Lecture notes: changing a minibinder one residue at a time against a MarR family regulator

The target is a MarR family winged helix-turn-helix transcriptional regulator from Shimia, and the binder is a minibinder of 64 residues.

Target sequence: MSEAKTPTDPEQQPDDLRGLPSYLLTRISHRYMKAIRTELKSVKLNTIATRVIAALRVFPGLTVNDLCSHTISEQPTMSHALDRLETDGLIFRKVHEDDSRIRQVYLTDKGHQMSEKVWPVILGMNNKMMQGISEEDRKTTLRTLSKMFDNVDQAR

Starting binder, the first baseline: DEYTEEEIEDAKEEMFDFGKDALAKDPKITKKELYKLLRDLLGFSADGLIQAIIEVIDKLVSLQ

Modelled complex:
């Protein structure tokens, strides 16, 4: 970004930029990704692999397309990540019983064990982001973020 | 600056490992395709790591 990177004093910076939700969302995401990468360094997972394991912990049997949506990644990148996870024994793929063109992805037992290491880190960082925020405001935040997501979703 | 030297080196390791796997599966992969994969791997962080991406690609290609 070519804009000044220090939004510490609204009176010294353009108010319009810092009043934009997109500005905050981008900066929050960047800080979160840096922190998660650092926290998960010891488990030797890349960022996409971490998101895949977290998604499959909650939603077993996702397709490759579903995983791309959950991880904000493109199919070629996801294919390489899944190949590596399968080679490492963390996932397996299964042809859908009703449609052989659909492949569903599941955690192995080793993958579930890895998810037990990954999930607390994800929850801890999310709790840190919500520190000092009331339960009522937390619920409002999730509701409004979900609405914002729906508003920008052009695939629908 | 947004990245420490340690953060840059960690990102390079991640990219190199991922790119090595990609090259092993598709030895004909182009630099342009590798760049797209590595940008996608880094997500939002990619804009702050463009030089690191280029360095990793150059290293990967030199090992073929």
């Amino acid at each position: 970004m070519s804009e000044a990177k220090t939004p510490t004093d609204p009176e010294q910076q353009p108010d319009d930029l810092r009043g934009l939700p997109s500005y905050l969302l981008t900066r929050i995401s960047h800080r979160y990704m840096k922190a998660i990468r650092t926290e998960l360094k010891s488990v030797k997972l890349n960022t996409i692999a971490t998101r895949v394991i977290a998604a499959l912990r909650v939603f077993p049997g996702l397709t490759v397309n579903d995983l791309c949506s959950h991880t904000i990644s493109e199919q070629p990148t996801m294919s390489h990540a899944l190949d590596r996870l399968e080679t490492d024994g963390l996932i397996f793929r299964k042809v859908h019983e009703d449609d052989s063109r659909i492949r569903q992805v599941y955690l192995t037992d080793k993958g579930h064990q890895m998810s037990e290491k990954v999930w607390p880190v994800i929850l801890g960082m999310n709790n840190k982001m919500m520190q000092g925020i009331s339960e009522e405001d937390r619920k409002t935040t999730l509701r409004t973020l979900s609405k914002m997501f729906d508003n920008v979703d052009q695939a629908r | 600056d947004e990245y420490t030297e340690e953060e840059i080196e960690d990102a390079k390791e991640e990219m190199f490992d991922f790119g090595k796997d990609a090259l092993a599966k598709d030895p004909k992969i182009t630099k342009k395709e590798l760049y797209k994969l590595l940008r996608d791997l880094l997500g939002f962080s990619a804009d702050g790591l463009i030089q690191a991406i280029i360095e990793v690609i150059d290293k990967l290609v030199s090992l073929q």

The structures and outcomes below are all a prediction model's view of the interface, not laboratory results.

The first candidate carried the change E to Q at position 2, in the loop before the binder's first helix. In the baseline, E2 made a hydrogen bond through its backbone to the target's K34. There is reason to expect that this change makes binding to the target neither stronger nor weaker, so the baseline stayed as it was. Q2 kept the same backbone bond, and the binder's D1 gained a salt bridge with the target's R27. The contact at position 2 probably survived because it does not depend on the side chain.

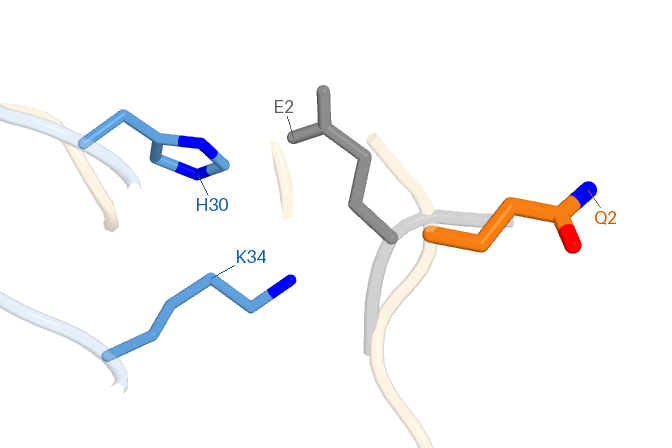
E to Q at position 2, with the old side chain gray, the new one orange, and the target's H30 and K34 blue. Throughout, dashed lines are the polar contacts of just the one model drawn; the text follows the consensus of the predictions, so the two can differ.

The second candidate changed E to Y at position 14, in the middle of helix 1. The binder's E14 formed a salt bridge with the target's R37, lay against N46, and hydrogen-bonded to both the backbone and the side chain of T47. As far as binding the target goes, this change is predicted to be strongly detrimental, and the baseline was kept. The model could not place the altered binder with any confidence, so there are no new contacts to interpret. A bulky aromatic ring may simply not fit where E14 sat.

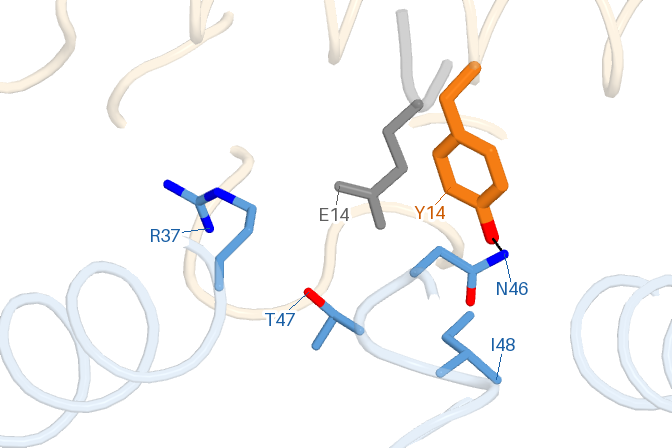
E to Y at position 14, shown with the target's R37, N46, T47 and I48.

Next came D to N at position 10, nearer the start of helix 1. The binder's D10 rested against the target's K41 and formed a salt bridge with it. It seems from the prediction that the N10 variant binds the target about as strongly as the baseline, which did not change. N10 still touched K41 and replaced the salt bridge with a hydrogen bond, while the binder's D1 gained a salt bridge with the target's R31. A polar, uncharged side chain apparently serves as well here.

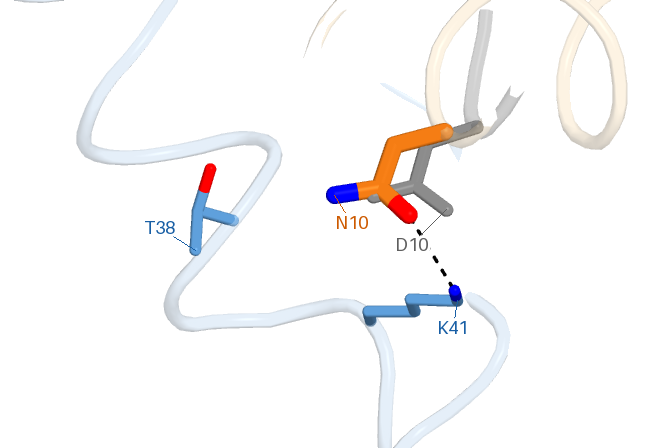
D to N at position 10, shown with the target's T38 and K41.

The following candidate changed K to F at position 25, near the end of helix 1. The binder's K25 packed on the target's H80 and D83 and made a salt bridge with D83. After this change, the binder is predicted to show a large loss in affinity relative to the baseline, which was retained. No trustworthy arrangement of the complex emerged, so F25 cannot be assigned contacts. One plausible factor is that F has no charge with which to answer the acidic D83.

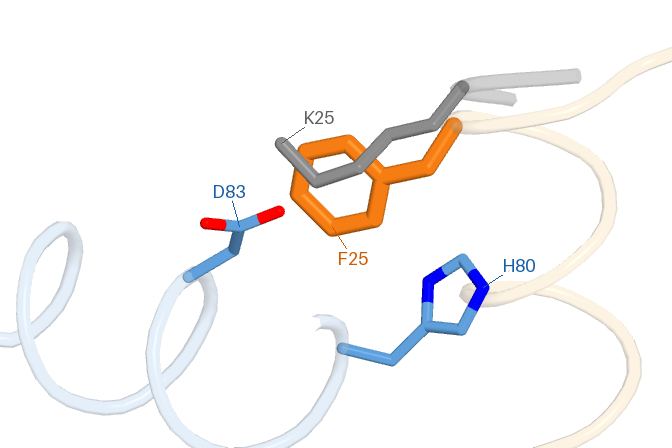
K to F at position 25, with the variant laid onto the earlier design's pose beside the target's H80 and D83.

Position 10 was then revisited with D to S, again starting from the baseline in which D10 paired with the target's K41. Following this change, predicted binding to the target was essentially unaltered, and the baseline stood. The short S10 lost K41 altogether and made only a marginal approach to the target's R37. Taken with the N10 result, this suggests that the contact with K41 contributes little to the predicted binding.

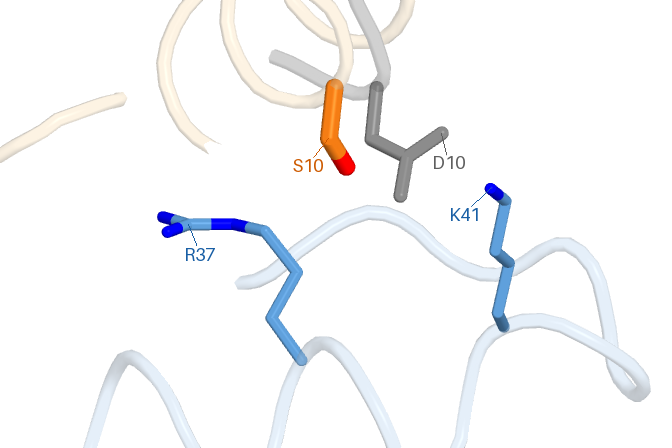
D to S at position 10, shown with the target's R37 and K41.

Another candidate carried S to E at position 45, in the loop after helix 2. The binder's S45 came only marginally near the target's H30, M33 and R37. Against the baseline, this change is predicted to leave the binder a better binder, and E45 was carried forward into a new baseline. E45 packed on the target's M33 and K34 and formed a salt bridge with R37. The likely reason is that a longer, acidic side chain can reach and pair with this basic patch.

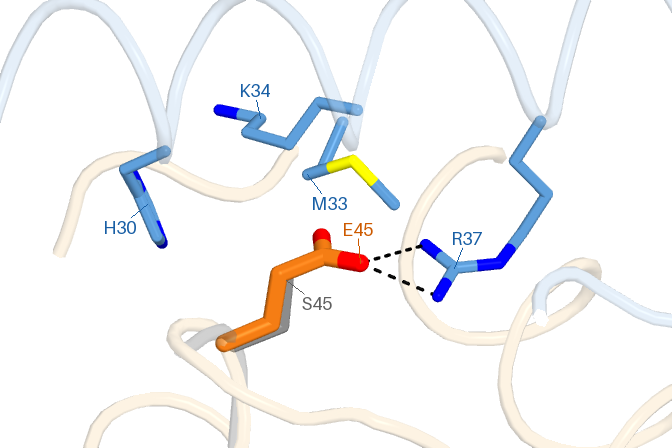
S to E at position 45, shown with the target's H30, M33, K34 and R37.

On that new baseline, D was changed to Y at position 40 in helix 2. The binder's D40 touched the target's S73, E74 and T77, with hydrogen bonds to the backbone of E74 and to T77, although its charge also lay close to the like charge of E74. There is reason to expect that this change makes binding to the target much weaker, so the baseline was kept. Y40 still packed on E74 and T77, but both side-chain hydrogen bonds and the contact with S73 were gone. The binder's L37 gained a backbone hydrogen bond to T77. Losing D40's polar contacts probably cost more than the larger ring returned.

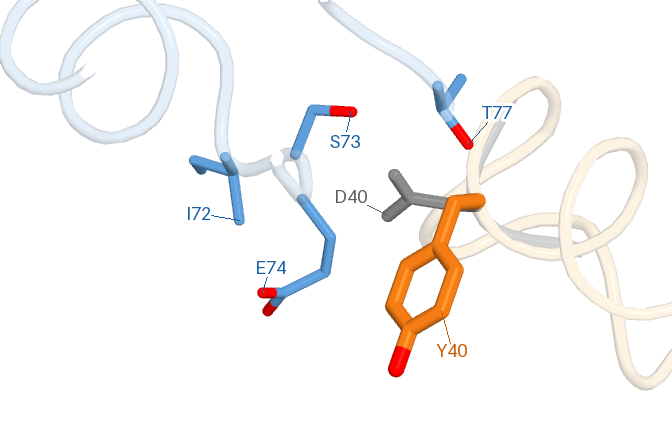
D to Y at position 40, shown with the target's I72, S73, E74 and T77.

Position 14 came up again, this time as E to Q. The baseline residue was still E14, with its salt bridge to the target's R37, its packing on N46 and its two hydrogen bonds to T47. As far as binding the target goes, this change is predicted to be neutral, and the baseline remained. Q14 packed on R37 and N46 but lost the salt bridge and both bonds to T47. The predictions therefore do not seem to hinge on a charge here. Q is close to E in size, whereas Y, which fared far worse, is much bulkier.

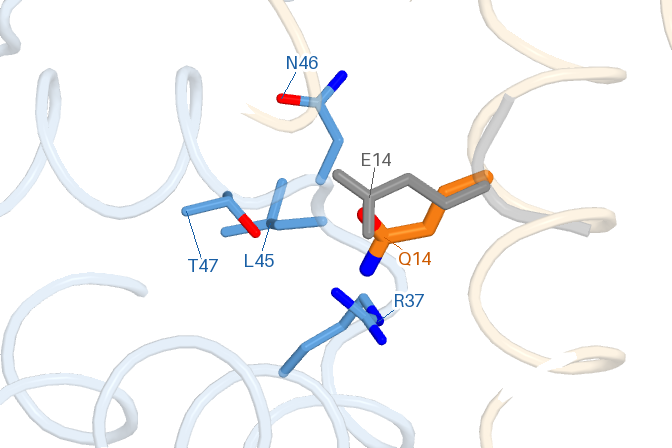
E to Q at position 14, shown with the target's R37, L45, N46 and T47.

The next candidate changed F to L at position 18, on helix 1. The binder's F18 packed on the target's T77, H80 and A81. It seems from the prediction that the L18 variant binds the target far less strongly than the baseline, which was left in place. The model gave no dependable placement for this variant, so its contacts cannot be compared. L is nonpolar too, but it lacks the aromatic ring, which may be what this site needs.

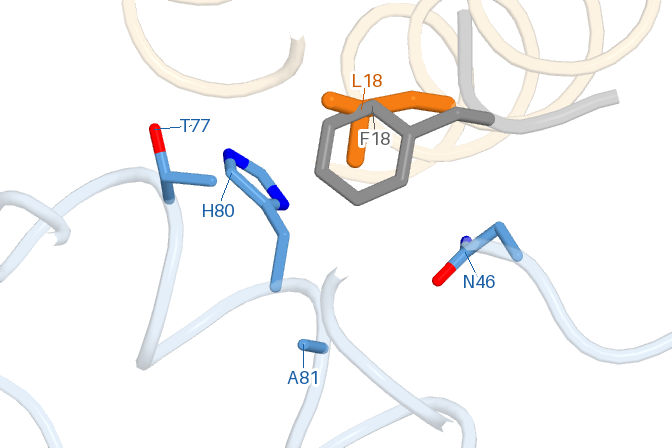
F to L at position 18, shown with the target's N46, T77, H80 and A81.

At position 42, in helix 2, L was changed to Q. The binder's L42 had only a fringe contact with the target's R37. After this change, the binder is predicted to show a loss in affinity relative to the baseline, which stayed unchanged. Q42 hydrogen-bonded to R37, and the binder's E7 and E14 gained packing on K34 and R37. However, E45 lost its salt bridge with R37 and its packing on K34, and D10 no longer packed on K41. The new bond may have come at the expense of the stronger charge pairing from E45.

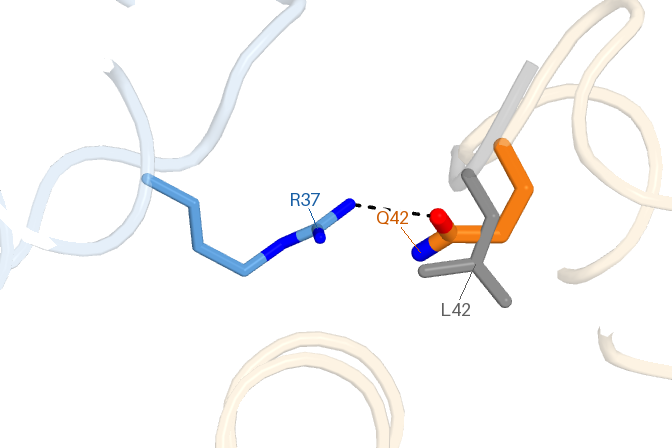
L to Q at position 42, shown with the target's R37.

Back on helix 1, another candidate carried E to L at position 7. The binder's E7 made a salt bridge with the target's K34. Following this change, predicted binding to the target was greatly reduced, and the baseline was kept. L7 packed on K34, R37 and T38. Elsewhere on the binder, E6 paired with K41, D10 switched its salt bridge from K41 to R37, D17 lost its salt bridge with R84, and D21 lost its packing there. A nonpolar side chain cannot pair with the basic K34, which is probably part of the cost.

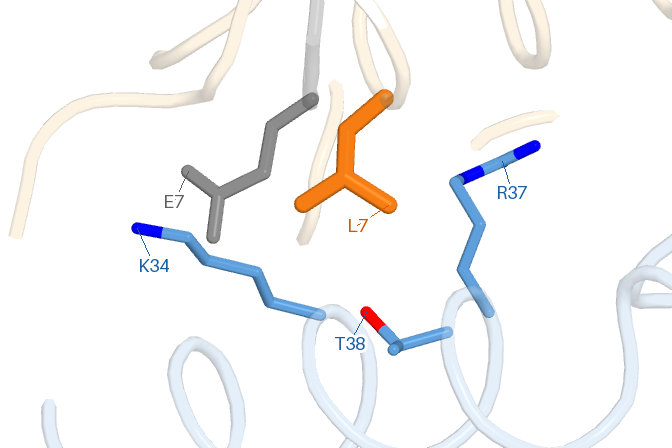
E to L at position 7, shown with the target's K34, R37 and T38.

Position 18 was then tried with F to W. The baseline F18 still packed on the target's T77, H80 and A81. Against the baseline, this change is predicted to leave the binder a much poorer binder, so F18 remained. W18 touched N46, H80, A81 and R84 and made a backbone hydrogen bond to H80, but lost T77. The binder's E14 also lost its salt bridge with R37 and its bonds to T47. Since W keeps an aromatic ring, its larger size is the likelier problem.

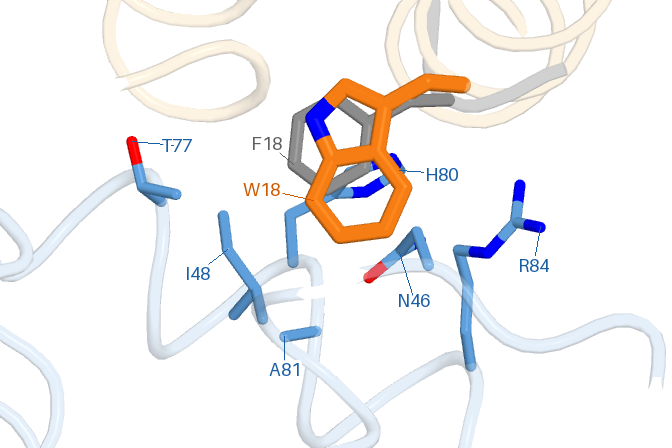
F to W at position 18, shown with the target's N46, I48, T77, H80, A81 and R84.

The next change was L to M at position 37, in helix 2. The binder's L37 packed on the target's P76, T77 and H80. There is reason to expect that this change makes binding to the target neither stronger nor weaker, and the baseline stood. M37 kept only H80, while the binder's D21 lost its packing on R84 and D40 no longer lay close to the like charge of E74. Both residues are flexible and nonpolar, which may be enough here, though the thinner contacts alone would not have suggested parity.

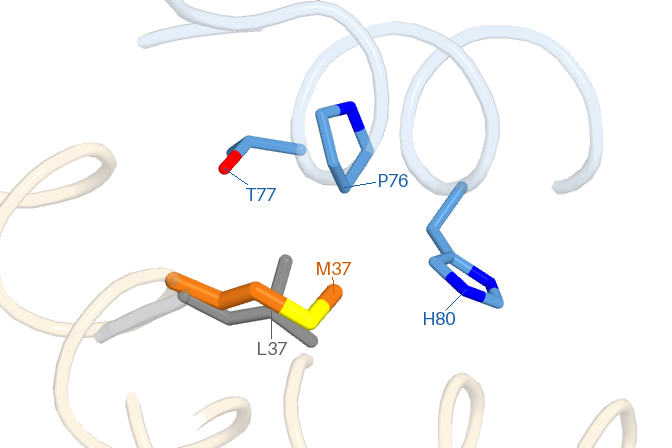
L to M at position 37, shown with the target's P76, T77 and H80.

In the loop after helix 2, F was changed to M at position 44. The binder's F44 packed only on the target's S29. As far as binding the target goes, this change is predicted to be beneficial, and M44 joined E45 in the new baseline. M44 packed on T26, S29, H30 and M33, and the binder's E6 gained a salt bridge with K41. M's flexible, unbranched side chain may settle more easily among these residues than a rigid ring.

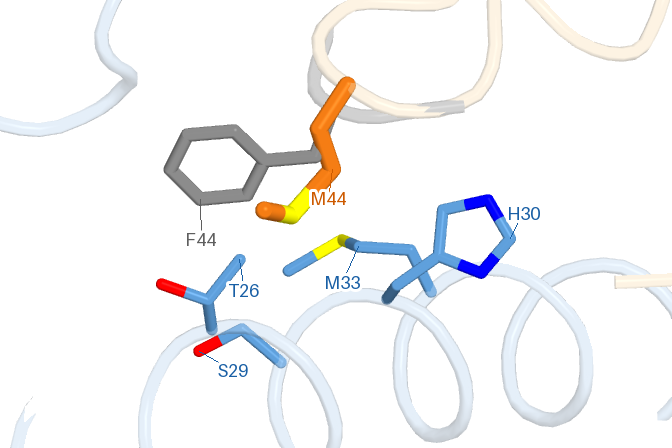
F to M at position 44, shown with the target's T26, S29, H30 and M33.

With M44 in place, position 45 was changed from E back to S. The binder's E45 packed on the target's M33 and K34 and held a salt bridge with R37. It seems from the prediction that the S45 variant binds the target far less strongly than the baseline, which kept E45. S45 only skirted H30, M33 and R37, and the neighbouring M44 lost its packing on H30 and M33. This mirrors the earlier gain from S to E, and the lost charge pairing is again the likely reason.

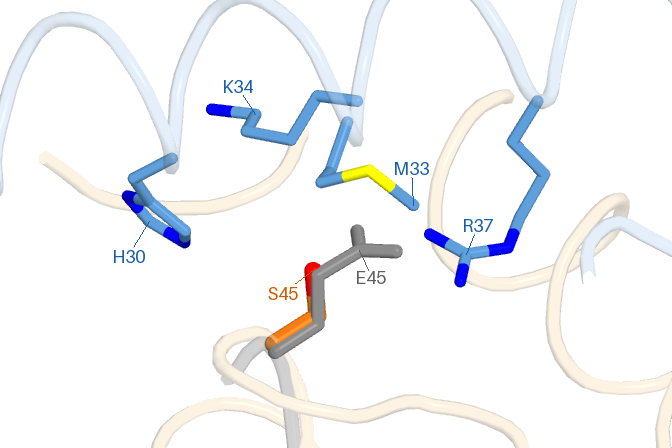
E to S at position 45, shown with the target's H30, M33, K34 and R37.

The next candidate changed A to V at position 22, on helix 1. The binder's A22 packed on the target's H80. After this change, the binder is predicted to show a gain in affinity over the baseline, and V22 was carried forward. V22 still packed on H80, while F18 lost its contact with A81, and K25 and L37 lost theirs with H80. The listed contacts do not explain the gain; V's slightly larger nonpolar surface may help, but that is only a guess.

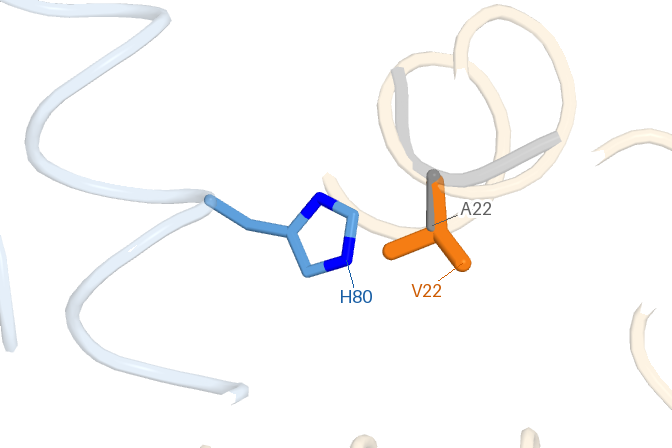
A to V at position 22, shown with the target's H80.

The overall best is this latest baseline, which combines V22, M44 and E45 and is predicted to be a far better binder than the starting design.

Final binder: DEYTEEEIEDAKEEMFDFGKDVLAKDPKITKKELYKLLRDLLGMEADGLIQAIIEVIDKLVSLQ

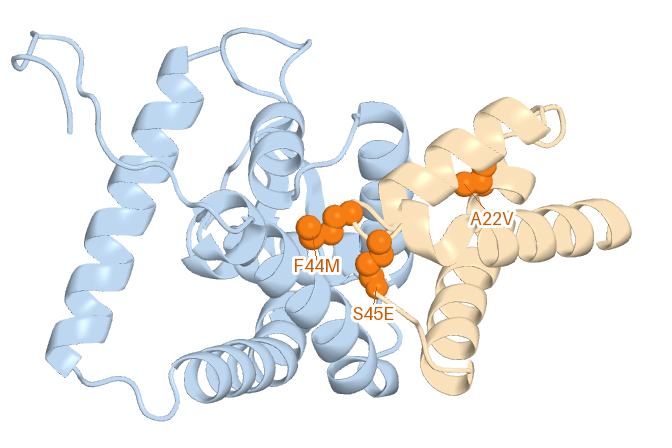
The whole final complex, with the target pale blue, the binder pale orange, and the side chains that differ from the start shown as orange spheres.

Taken together, the predictions favor a binder that meets this target's basic patch with acidic side chains, at the right positions. E at position 45, facing K34 and R37, was supported both when it was added and when it was removed. E at position 7, facing K34, should not be traded for a nonpolar residue. Not every acid matters equally: position 10 tolerated D, N or S, and position 14 accepted Q in place of E but not the bulky Y. At position 2, E and Q were equivalent.

Around the target's T77 and H80, the predictions favor F at position 18, since both the smaller L and the larger W fared far worse. Position 37 accepted L or M, and position 22 preferred V to A, for reasons the contacts leave open. Beside this nonpolar area, K at position 25 suits the acidic D83, and D at position 40 suits the polar surface at S73, E74 and T77; an aromatic replacement was strongly disfavored at each. In the loop, M at position 44 was favored over F for packing near S29, H30 and M33. Position 42 is better left as L than made into a Q that competes for R37. The final model also shows Y3, D17, D21 and L41 touching the target, but none of these was varied, so their importance remains untested.